The target was a Mop domain-containing protein.

Target sequence: MHVSARNVLKGRVKKINEGSVNTEVIIDVGGAEIVSVITKSSAEELKIEEGGEVYAVIKASNVMLGVDH

Starting antibody Fv, with heavy (H:) and light (L:) chains each numbered sequentially: VH: QVHLVQSGSELKKPGASVKVSCKASGYDIELLVMKWVRQAPGQGLEWMGWIVAVLGKQAYAQGFTGRFVFSLDTSVDTAFLEISSLKTEDTGIYYCATAPNEEDVIIINLLAPMTVWGRGTLVTVSS VL: QSVLTQPPSASGTPGQSVNISCSGSSSNFGKLDIYWYQQLPGTAPKLLIYRNDKRRSGVPDRFSGSKSDTSASLAISGLRSEDEADYYCATTEKKNARTLFGGGTKLTVL

Structure prediction before any mutation:
């Protein structure tokens, strides 16, 4: 993987919705929310906790553009 | 399946420099919180600091703010620890370690523990 | 400055149990997450227990962690000769994401 990550959003974990296999993490990044889905084991091992300060990183290639007409 | 592959042992004289490498296999090193840990002979683990390329951030433990420099070359997914003006008390094993995210889902927590470790690089400094 | 304190050594006989303690400065210890690393002779450390009492996948259930407001403990039941290793407690402080290691405990299985 050699595409540089361009989008770094500092935020705070607002809510964690645990499923049986996956965990949904809602991150408040100041005026917006970022929703991420990771495995339950990753969330636990990375110490992803409500109220925790984290950085959401979105690879440039994963940003989709929408336009209005 | 992130593996950290460290460079081989180094034998140096006092006053020289050394550059220990740590290649991330199976992961983009730009996204890793790379931590460095020293272990002097017969001693415990000593945290040296961390570097995170995507955040443009790093921190050094007290005692490692001078002659020790962390760097990265993301084009070859390799982290480096450079030690200048080597002293005999720099002798020890130097580990790189991290806690990787899933490949496509990146949430960086600087407080994460070290779940993946390199095998260590022995640096021996003697006259 | 915060310090994590471990006994320098511990011992037990095969089949028995041992506890390895980890204590710190009193005021904030209860709020810390404690991690336990095993270092077998000649190898890199390996994370056994994260967030006080959670066992990593693949770690035998005879290893367990516990924590109070003033101390943490790694319990090893059914001791085996392969458990002979150095054991470190650790935490990461919010300030500069600084990692603190305990001094380590050398476990001998006699």
């Amino acid at each position: 993987m050699h595409v540089s990550a361009r989008n770094v959003l500092k935020g705070r974990v607002k809510k964690i919705n645990e499923g049986s296999v996956n965990t949904e993490v809602i991150i408040d990044v100041g005026g917006a929310e970022i929703v991420s889905v990771i495995t339950k084991s990753s969330a636990e091992e990375l110490k992803i906790e409500e109220g925790g300060e984290v950085y959401a990183v979105i690879k440039a290639s994963n940003v989709m553009l929408g336009v209005d007409h | 399946q992130v593996h950290l592959v460290q460079s081989g042992s180094e034998l140096k004289k006092p006053g020289a420099s050394v550059k220990v490498s740590c290649k991330a296999s199976g992961y983009d090193i730009e996204l890793l919180v790379m931590k460095w840990v020293r272990q002097a002979p017969g001693q415990g683990l000593e945290w040296m600091g961390w570097i995170v390329a995507v955040l443009g951030k790093q921190a050094y433990a007290q005692g490692f703010t001078g002659r020790f420099v962390f760097s990265l070359d993301t084009s070859v997914d390799t982290a480096f620890l450079e030690i200048s003006s080597l002293k005999t008390e720099d002798t020890g094993i130097y580990y790189c370690a991290t806690a990787p995210n899933e490949e496509d889902v990146i949430i960086i927590n600087l407080l994460a523990p070290m779940t993946v470790w390199g095998r260590g690089t022995l640096v021996t400094v003697s006259s | 400055q915060s310090v994590l304190t471990q006994p320098p050594s511990a011992s037990g006989t095969p089949g028995q149990s041992v506890n390895i303690s980890c204590s710190g400065s009193s005021s904030n210890f209860g709020k810390l997450d404690i991690y336990w690393y095993q270092q077998l002779p000649g190898t890199a450390p390996k994370l056994l227990i994260y967030r006080n009492d959670k066992r990593r996948s693949g770690v035998p259930d005879r290893f367990s962690g516990s924590k109070s407001d003033t101390s943490a403990s790694l319990a090893i039941s059914g001791l085996r000769s392969e458990d002979e290793a150095d054991y470190y407690c650790a935490t990461t402080e919010k300030k500069n994401a600084r990692t603190l290691f305990g001094g380590g405990t050398k476990l001998t299985v006699l």

All structures and binding outcomes here were predicted by computation, and none was measured in an assay.

Relative to the starting design, H:p.Glu30Trp + H:p.Val105Met greatly weakened the predicted association with the target. H:Glu30, in CDR-H1, had hydrogen-bonded to target Ser4, and H:Val105, in CDR-H3, had rested against target Ile38. With both side chains enlarged, the complex could not be modelled with confidence, so neither mutation could be singled out. The starting sequence remained the working design.

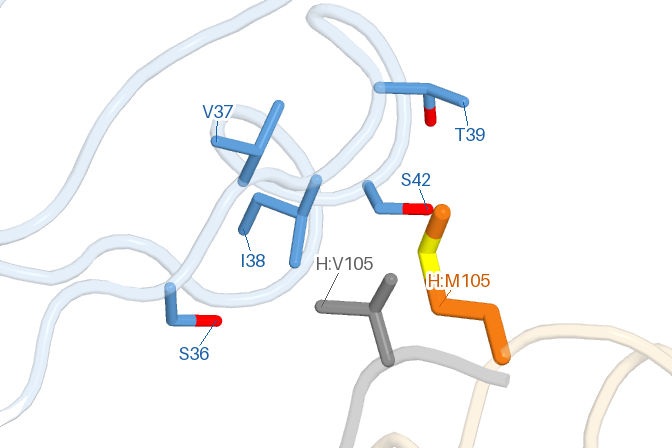
H:p.Val105Met is shown near target Ser36, Ile38 and Thr39, with the old side chain gray, the new one orange and target residues blue. In every panel, a dashed line is a polar contact in that particular model; a bond that most other predictions lack is treated as absent in the text.

Scoring of H:p.Leu55Ile + H:p.Ala99Val placed it above the working design in predicted binding. In CDR-H2, isoleucine preserved the contact with target Tyr55. At the base of CDR-H3, H:Ala99 had only grazed target Leu46, whereas valine packed against it, as H:Asn101 now did too. Better burial of this helix leucine was a plausible source of the gain, and both mutations were carried forward.

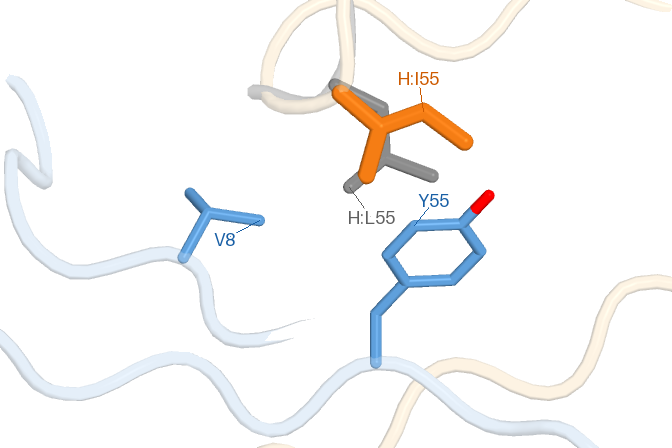
H:p.Leu55Ile is shown beside target Val8 and Tyr55.

Once H:p.Glu102Asp + H:p.Thr115Val was introduced, the predicted interaction weakened. H:Glu102 of CDR-H3 had lain against target Ile38, Thr39 and Ser42, hydrogen-bonding to Ser42 and to both the side chain and backbone of Thr39. Aspartate, one carbon shorter, kept only the Ile38 contact and the Ser42 bond, while H:Glu30 lost its packing on target Ser4. Position H:115 stayed marginal to target Glu45. The missing Thr39 bonds may have mattered in this setting, and the pair was dropped.

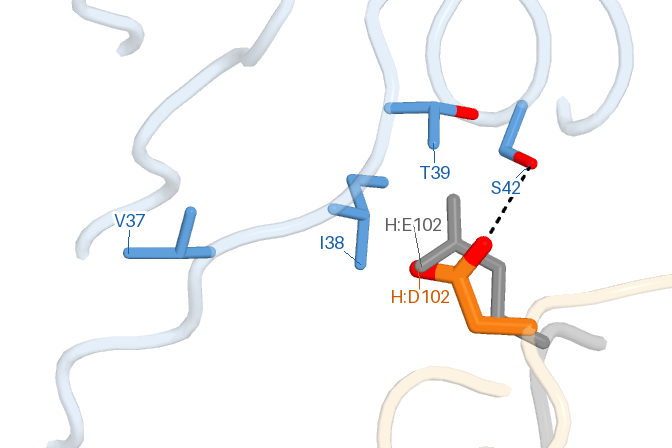
H:p.Glu102Asp is shown with target Ile38, Thr39 and Ser42.

Relative to the working design, H:p.Asn101Ser + H:p.Thr115Val sharply weakened the modelled association. Serine gave up the asparagine's contact with target Leu46, and H:Val115 again only brushed target Glu45. Further along CDR-H3, H:Val105, H:Ile106 and H:Ile107 lost packing against target Ile38, Val57 and Ile48, respectively. This suggested a disturbance of the whole loop, and neither mutation was kept.

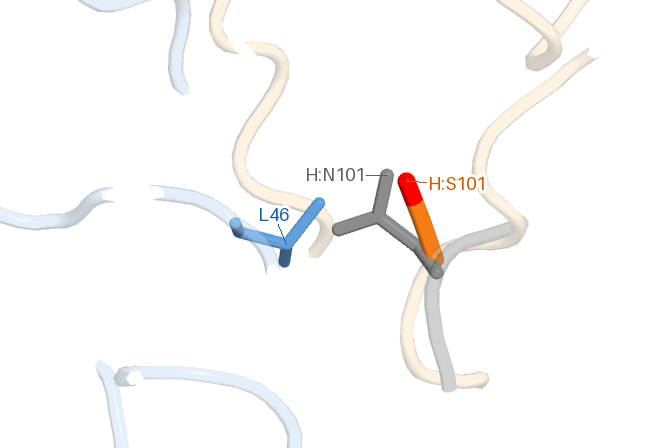
H:p.Asn101Ser is shown next to target Leu46.

Scoring of H:p.Ile108Thr + H:p.Asn109Arg put its predicted binding far below that of the working design. H:Ile108 had paired backbone to backbone with target Tyr55 and covered target Val57. H:Asn109 had hydrogen-bonded to the backbone of target Leu46 and Lys47 and touched target Val54. No reliable pose emerged for the variant, which was discarded. Threonine offered less nonpolar surface, and arginine was perhaps too long for a site that suited a compact amide.

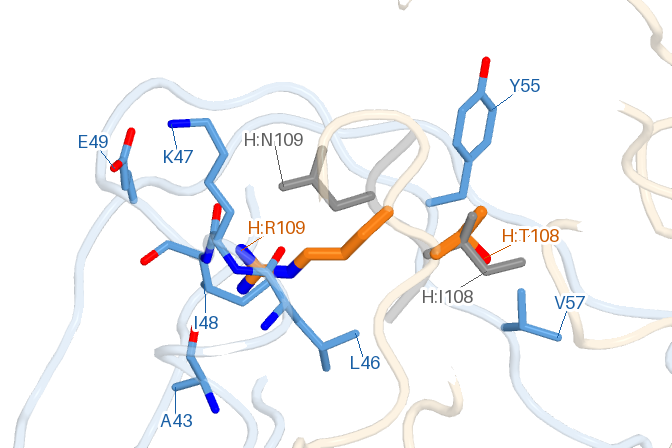
H:p.Ile108Thr + H:p.Asn109Arg is laid onto the earlier design's pose, near target Leu46, Lys47, Tyr55 and Val57.

Once H:p.Glu102Asp + H:p.Glu103Gly was introduced, the predicted interaction strengthened greatly. This time H:Asp102 retained all the hydrogen bonds to target Thr39 and Ser42. Position H:103 stayed peripheral, skimming target Val37 and Ile38 instead of Lys59. H:Val105 left target Ile38, settled against Ile34, Ser36, Ala56 and Ile58, and gained a backbone hydrogen bond to Ser36. H:Ile106 and H:Ile107 gave up packing on target Val57 and Ile38, respectively.

Because the same aspartate had fared worse alongside H:Val115, its value appeared to depend on context. Glycine permits backbone angles that other residues resist, and may have let the loop reseat along the target strand. Both mutations entered the working design.

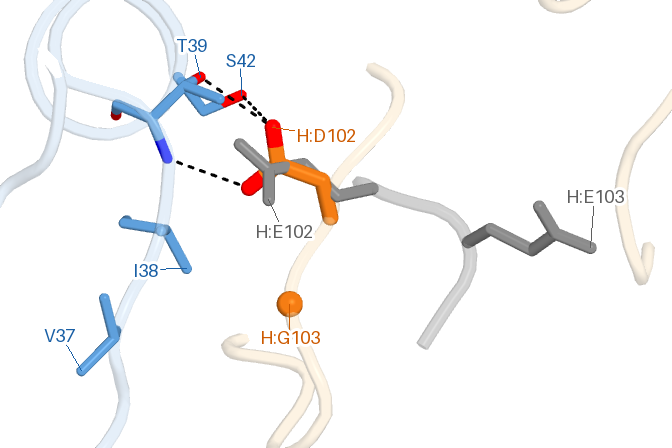
H:p.Glu102Asp + H:p.Glu103Gly is shown with target Val37, Ile38, Thr39 and Ser42.

Relative to the working design, H:p.Ile106Val + L:p.Tyr50Pro left the predicted association essentially unaltered. Valine maintained the backbone pairing with target Val57, a bond that does not involve the side chain. Proline removed the hydrogen bond and packing between framework residue L:Tyr50 and target Glu44, and H:Leu111 slipped off target Lys47. New contacts, H:Val99 with target Glu45 and L:Asp33 with Lys47, may have compensated. The working design stayed as it was.

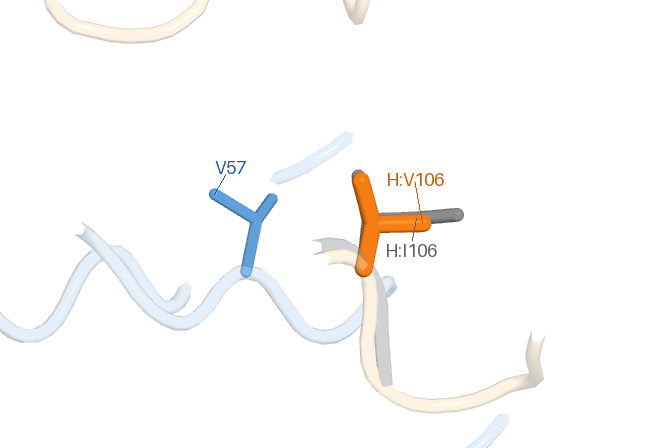
H:p.Ile106Val is shown beside target Val57.

Scoring of H:p.Glu30Asp + L:p.Asp33Arg placed it below the working design in predicted binding. H:Asp30 exchanged the hydrogen bond and packing at target Ser4 for a salt bridge with target Arg6. In CDR-L1, L:Asp33 had bridged to target Lys47 while lying close to the like-charged Glu49; arginine bridged to Glu49 instead. H:Val99 gained target Glu45, but H:Leu111 lost Lys47. The new ion pairs apparently did not repay what was surrendered, and the pair was rejected.

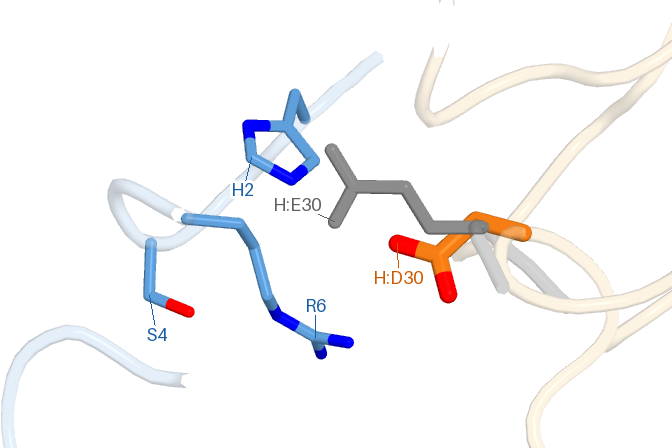
H:p.Glu30Asp is shown near target His2, Ser4 and Arg6.

Once H:p.Gly103Ala + H:p.Pro113Arg was introduced, the modelled interaction weakened severely, and the antibody could no longer be placed with confidence. Both CDR-H3 positions had been at the fringe, H:Gly103 near target Val37 and Ile38, and H:Pro113 near target Glu45. Such faint contacts did not explain the result. Glycine and proline both govern backbone shape, so either replacement might have distorted the loop. Neither was retained.

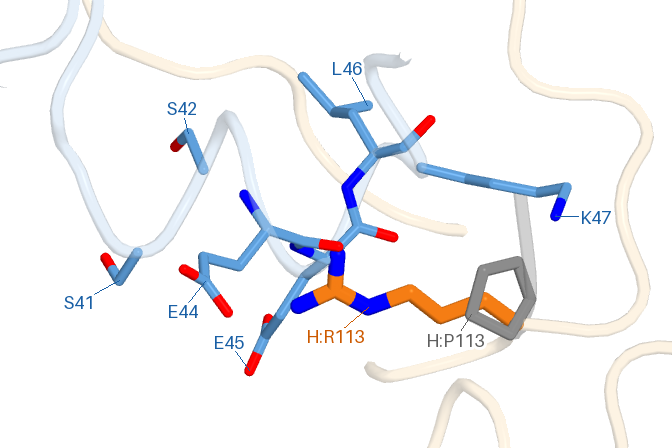
H:p.Pro113Arg is laid onto the earlier design's pose, near target Glu44, Glu45 and Leu46.

Relative to the working design, H:p.Ala112Asn + L:p.Lys54Asn weakened the predicted association. H:Ala112 had fitted against target Leu46, but the larger, polar asparagine made only glancing contact with Leu46 and Lys47. H:Asn109 also lost its bond to the Leu46 backbone, although L:Arg51 gained one to the backbone of target Glu44. Position L:54, in CDR-L2, had no stable contact in either form. The cost therefore probably arose around Leu46, and the variant was set aside.

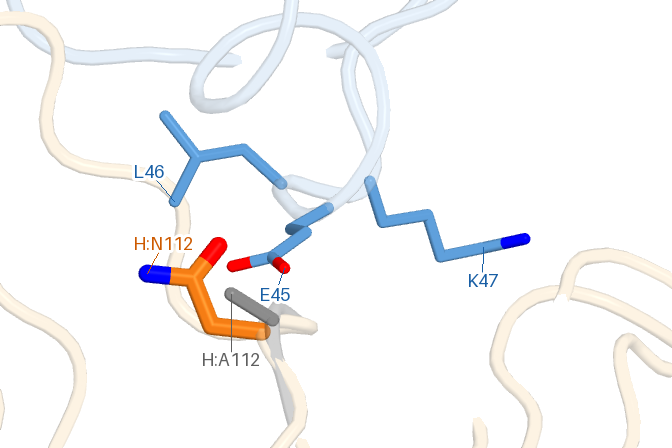
H:p.Ala112Asn is shown with target Glu45, Leu46 and Lys47.

Scoring of H:p.Val54Thr + H:p.Asn109Gly put it far below the working design in expected binding. In CDR-H2, threonine replaced a methyl with a hydroxyl, and packing on target Val57 faded to a light touch. H:Gly109 lost the asparagine's bonds to the backbone of target Leu46 and Lys47 and its contact with target Val54, while H:Thr115 drew away from target Glu45. Both a nonpolar contact and a polar anchor had gone, so either could have been responsible. The pair was not adopted.

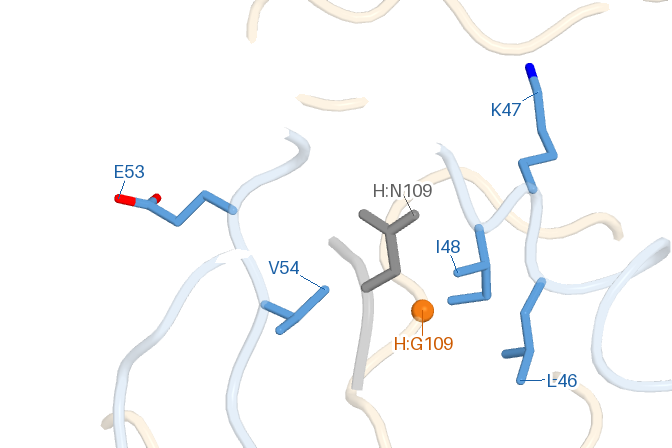
H:p.Asn109Gly is shown near target Leu46, Lys47 and Val54.

Once H:p.Lys57Asp + H:p.Ile108Tyr was introduced, the predicted interaction became much weaker. H:Lys57, in CDR-H2, had been just within reach of target Tyr55, and aspartate made no lasting contact. H:Tyr108 kept the backbone pairing and packed on both Tyr55 and Val57 of the target, and H:Ile107 regained target Ile38. However, H:Asn101 lost target Leu46 and H:Asn109 lost target Val54. The bulky ring may have shifted the loop, though the charge reversal could also have contributed. Both mutations were discarded.

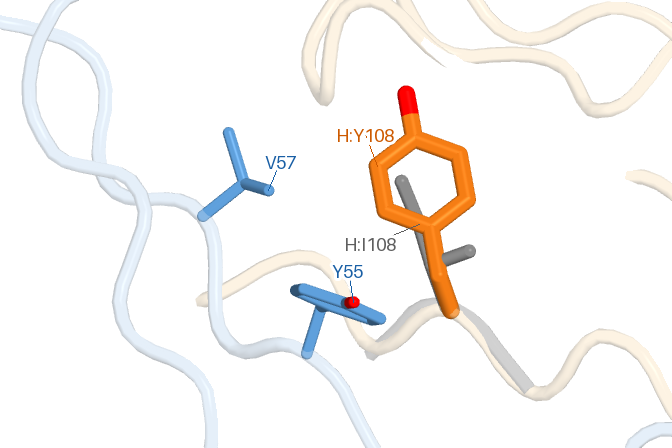
H:p.Ile108Tyr is shown against target Tyr55 and Val57.

Relative to the working design, H:p.Val105Met + H:p.Ile106Leu greatly weakened the computed association. Methionine touched the same target residues as valine, namely Ile34, Ser36, Ala56 and Ile58, but the backbone bond to Ser36 disappeared. H:Leu106 still paired with target Val57, and H:Ile107 picked up target Ile38. Both mutations removed beta-branched residues, which favor an extended backbone, so a less stable strand was one possible explanation. The working design was unchanged.

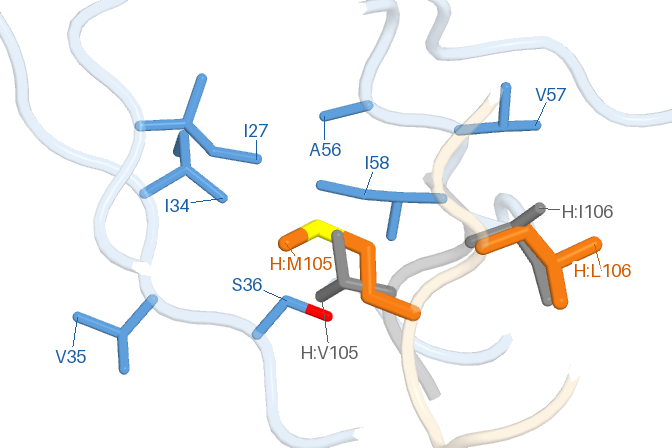
H:p.Val105Met + H:p.Ile106Leu is shown with target Ile34, Ser36, Ala56, Val57 and Ile58.

Scoring of H:p.Asp104Asn + L:p.Asp33Pro placed it below the working design in predicted binding. Position H:104 remained at the margin, near target Val57 and Asn62. L:Pro33 packed against target Lys47 but could not form the aspartate's salt bridge, and H:Leu111 again lost that lysine. As with the earlier arginine, relieving the like-charge encounter with target Glu49 came at the expense of the Lys47 interactions, which may have been worth more. The pair was dropped.

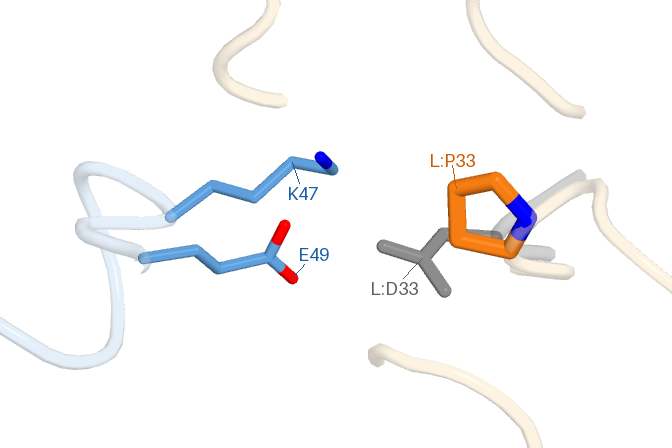
L:p.Asp33Pro is shown beside target Lys47 and Glu49.

Once H:p.Ile108Leu + H:p.Ala112Ser was introduced, the predicted interaction weakened. Leucine preserved the backbone pairing and the contact with target Val57, adding packing on target Tyr55. Serine still lay against target Leu46, and H:Pro113 gained target Glu45. The contacts thus gave no explanation, although the loss of beta branching or a hydroxyl beside leucine might have been unfavorable. Neither mutation was kept.

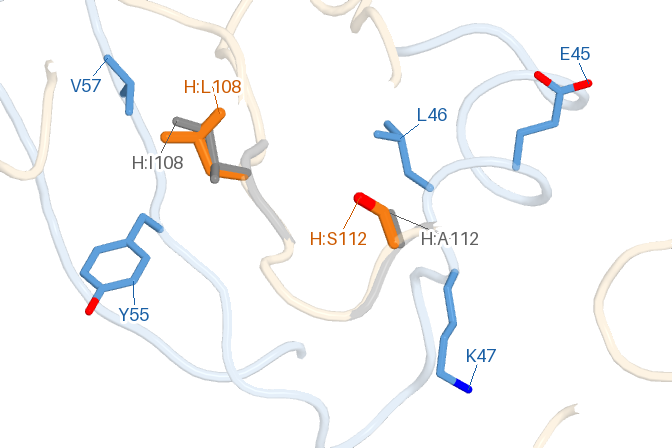
H:p.Ile108Leu + H:p.Ala112Ser is shown with target Leu46, Tyr55 and Val57.

The best design overall carried H:p.Leu55Ile + H:p.Ala99Val + H:p.Glu102Asp + H:p.Glu103Gly. It was predicted to bind far better than the starting antibody, with a confidently modelled interface.

Final sequence: VH: QVHLVQSGSELKKPGASVKVSCKASGYDIELLVMKWVRQAPGQGLEWMGWIVAVIGKQAYAQGFTGRFVFSLDTSVDTAFLEISSLKTEDTGIYYCATVPNDGDVIIINLLAPMTVWGRGTLVTVSS VL: QSVLTQPPSASGTPGQSVNISCSGSSSNFGKLDIYWYQQLPGTAPKLLIYRNDKRRSGVPDRFSGSKSDTSASLAISGLRSEDEADYYCATTEKKNARTLFGGGTKLTVL

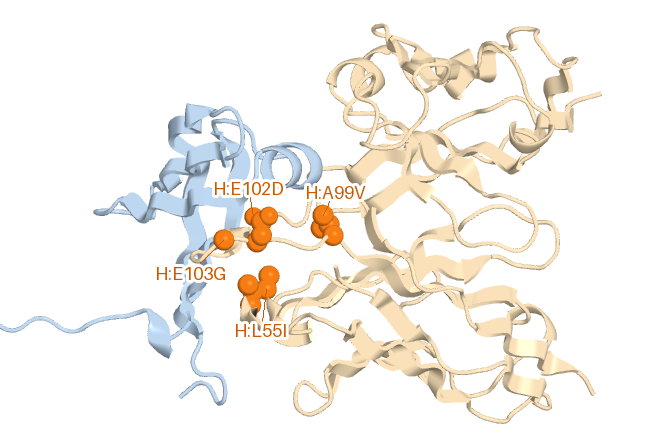
The whole final complex is shown with the target pale blue, the binder pale orange and side chains that differ from the start as orange spheres.

For this target, the predictions favored a CDR-H3 that ran as a strand, hydrogen-bonding through its backbone to target Ser36, Tyr55 and Val57. Beta-branched hydrophobic residues suited H:105 to H:108, with H:Ile107 nestled among target Val25, Ile27, Ile48 and Val54. Before this strand, the preferred combination was aspartate at H:102, bonded to target Thr39 and Ser42, and glycine at H:103. After it, H:Asn109 held the backbone of target Leu46 and Lys47, and H:Val99, H:Asn101 and H:Ala112 surrounded the Leu46 side chain.

Around that core, the favored design placed aliphatic residues at H:54 and H:55 against target Val57 and Tyr55, and H:Glu30 at target Ser4. The light chain supplied complementary charges: L:Asp33 for target Lys47, and the untested L:Arg51 and L:Arg56 for target Glu49 and Glu45.

Since mutations came in pairs, the cautions were inferences. The predictions argued against bulkier or non-beta-branched residues in the strand, polar replacements at H:54, H:108 or H:112, and giving up H:Asn109 or the Lys47 salt bridge. They also argued against replacing H:Gly103 and H:Pro113 together, however little those residues touched the target.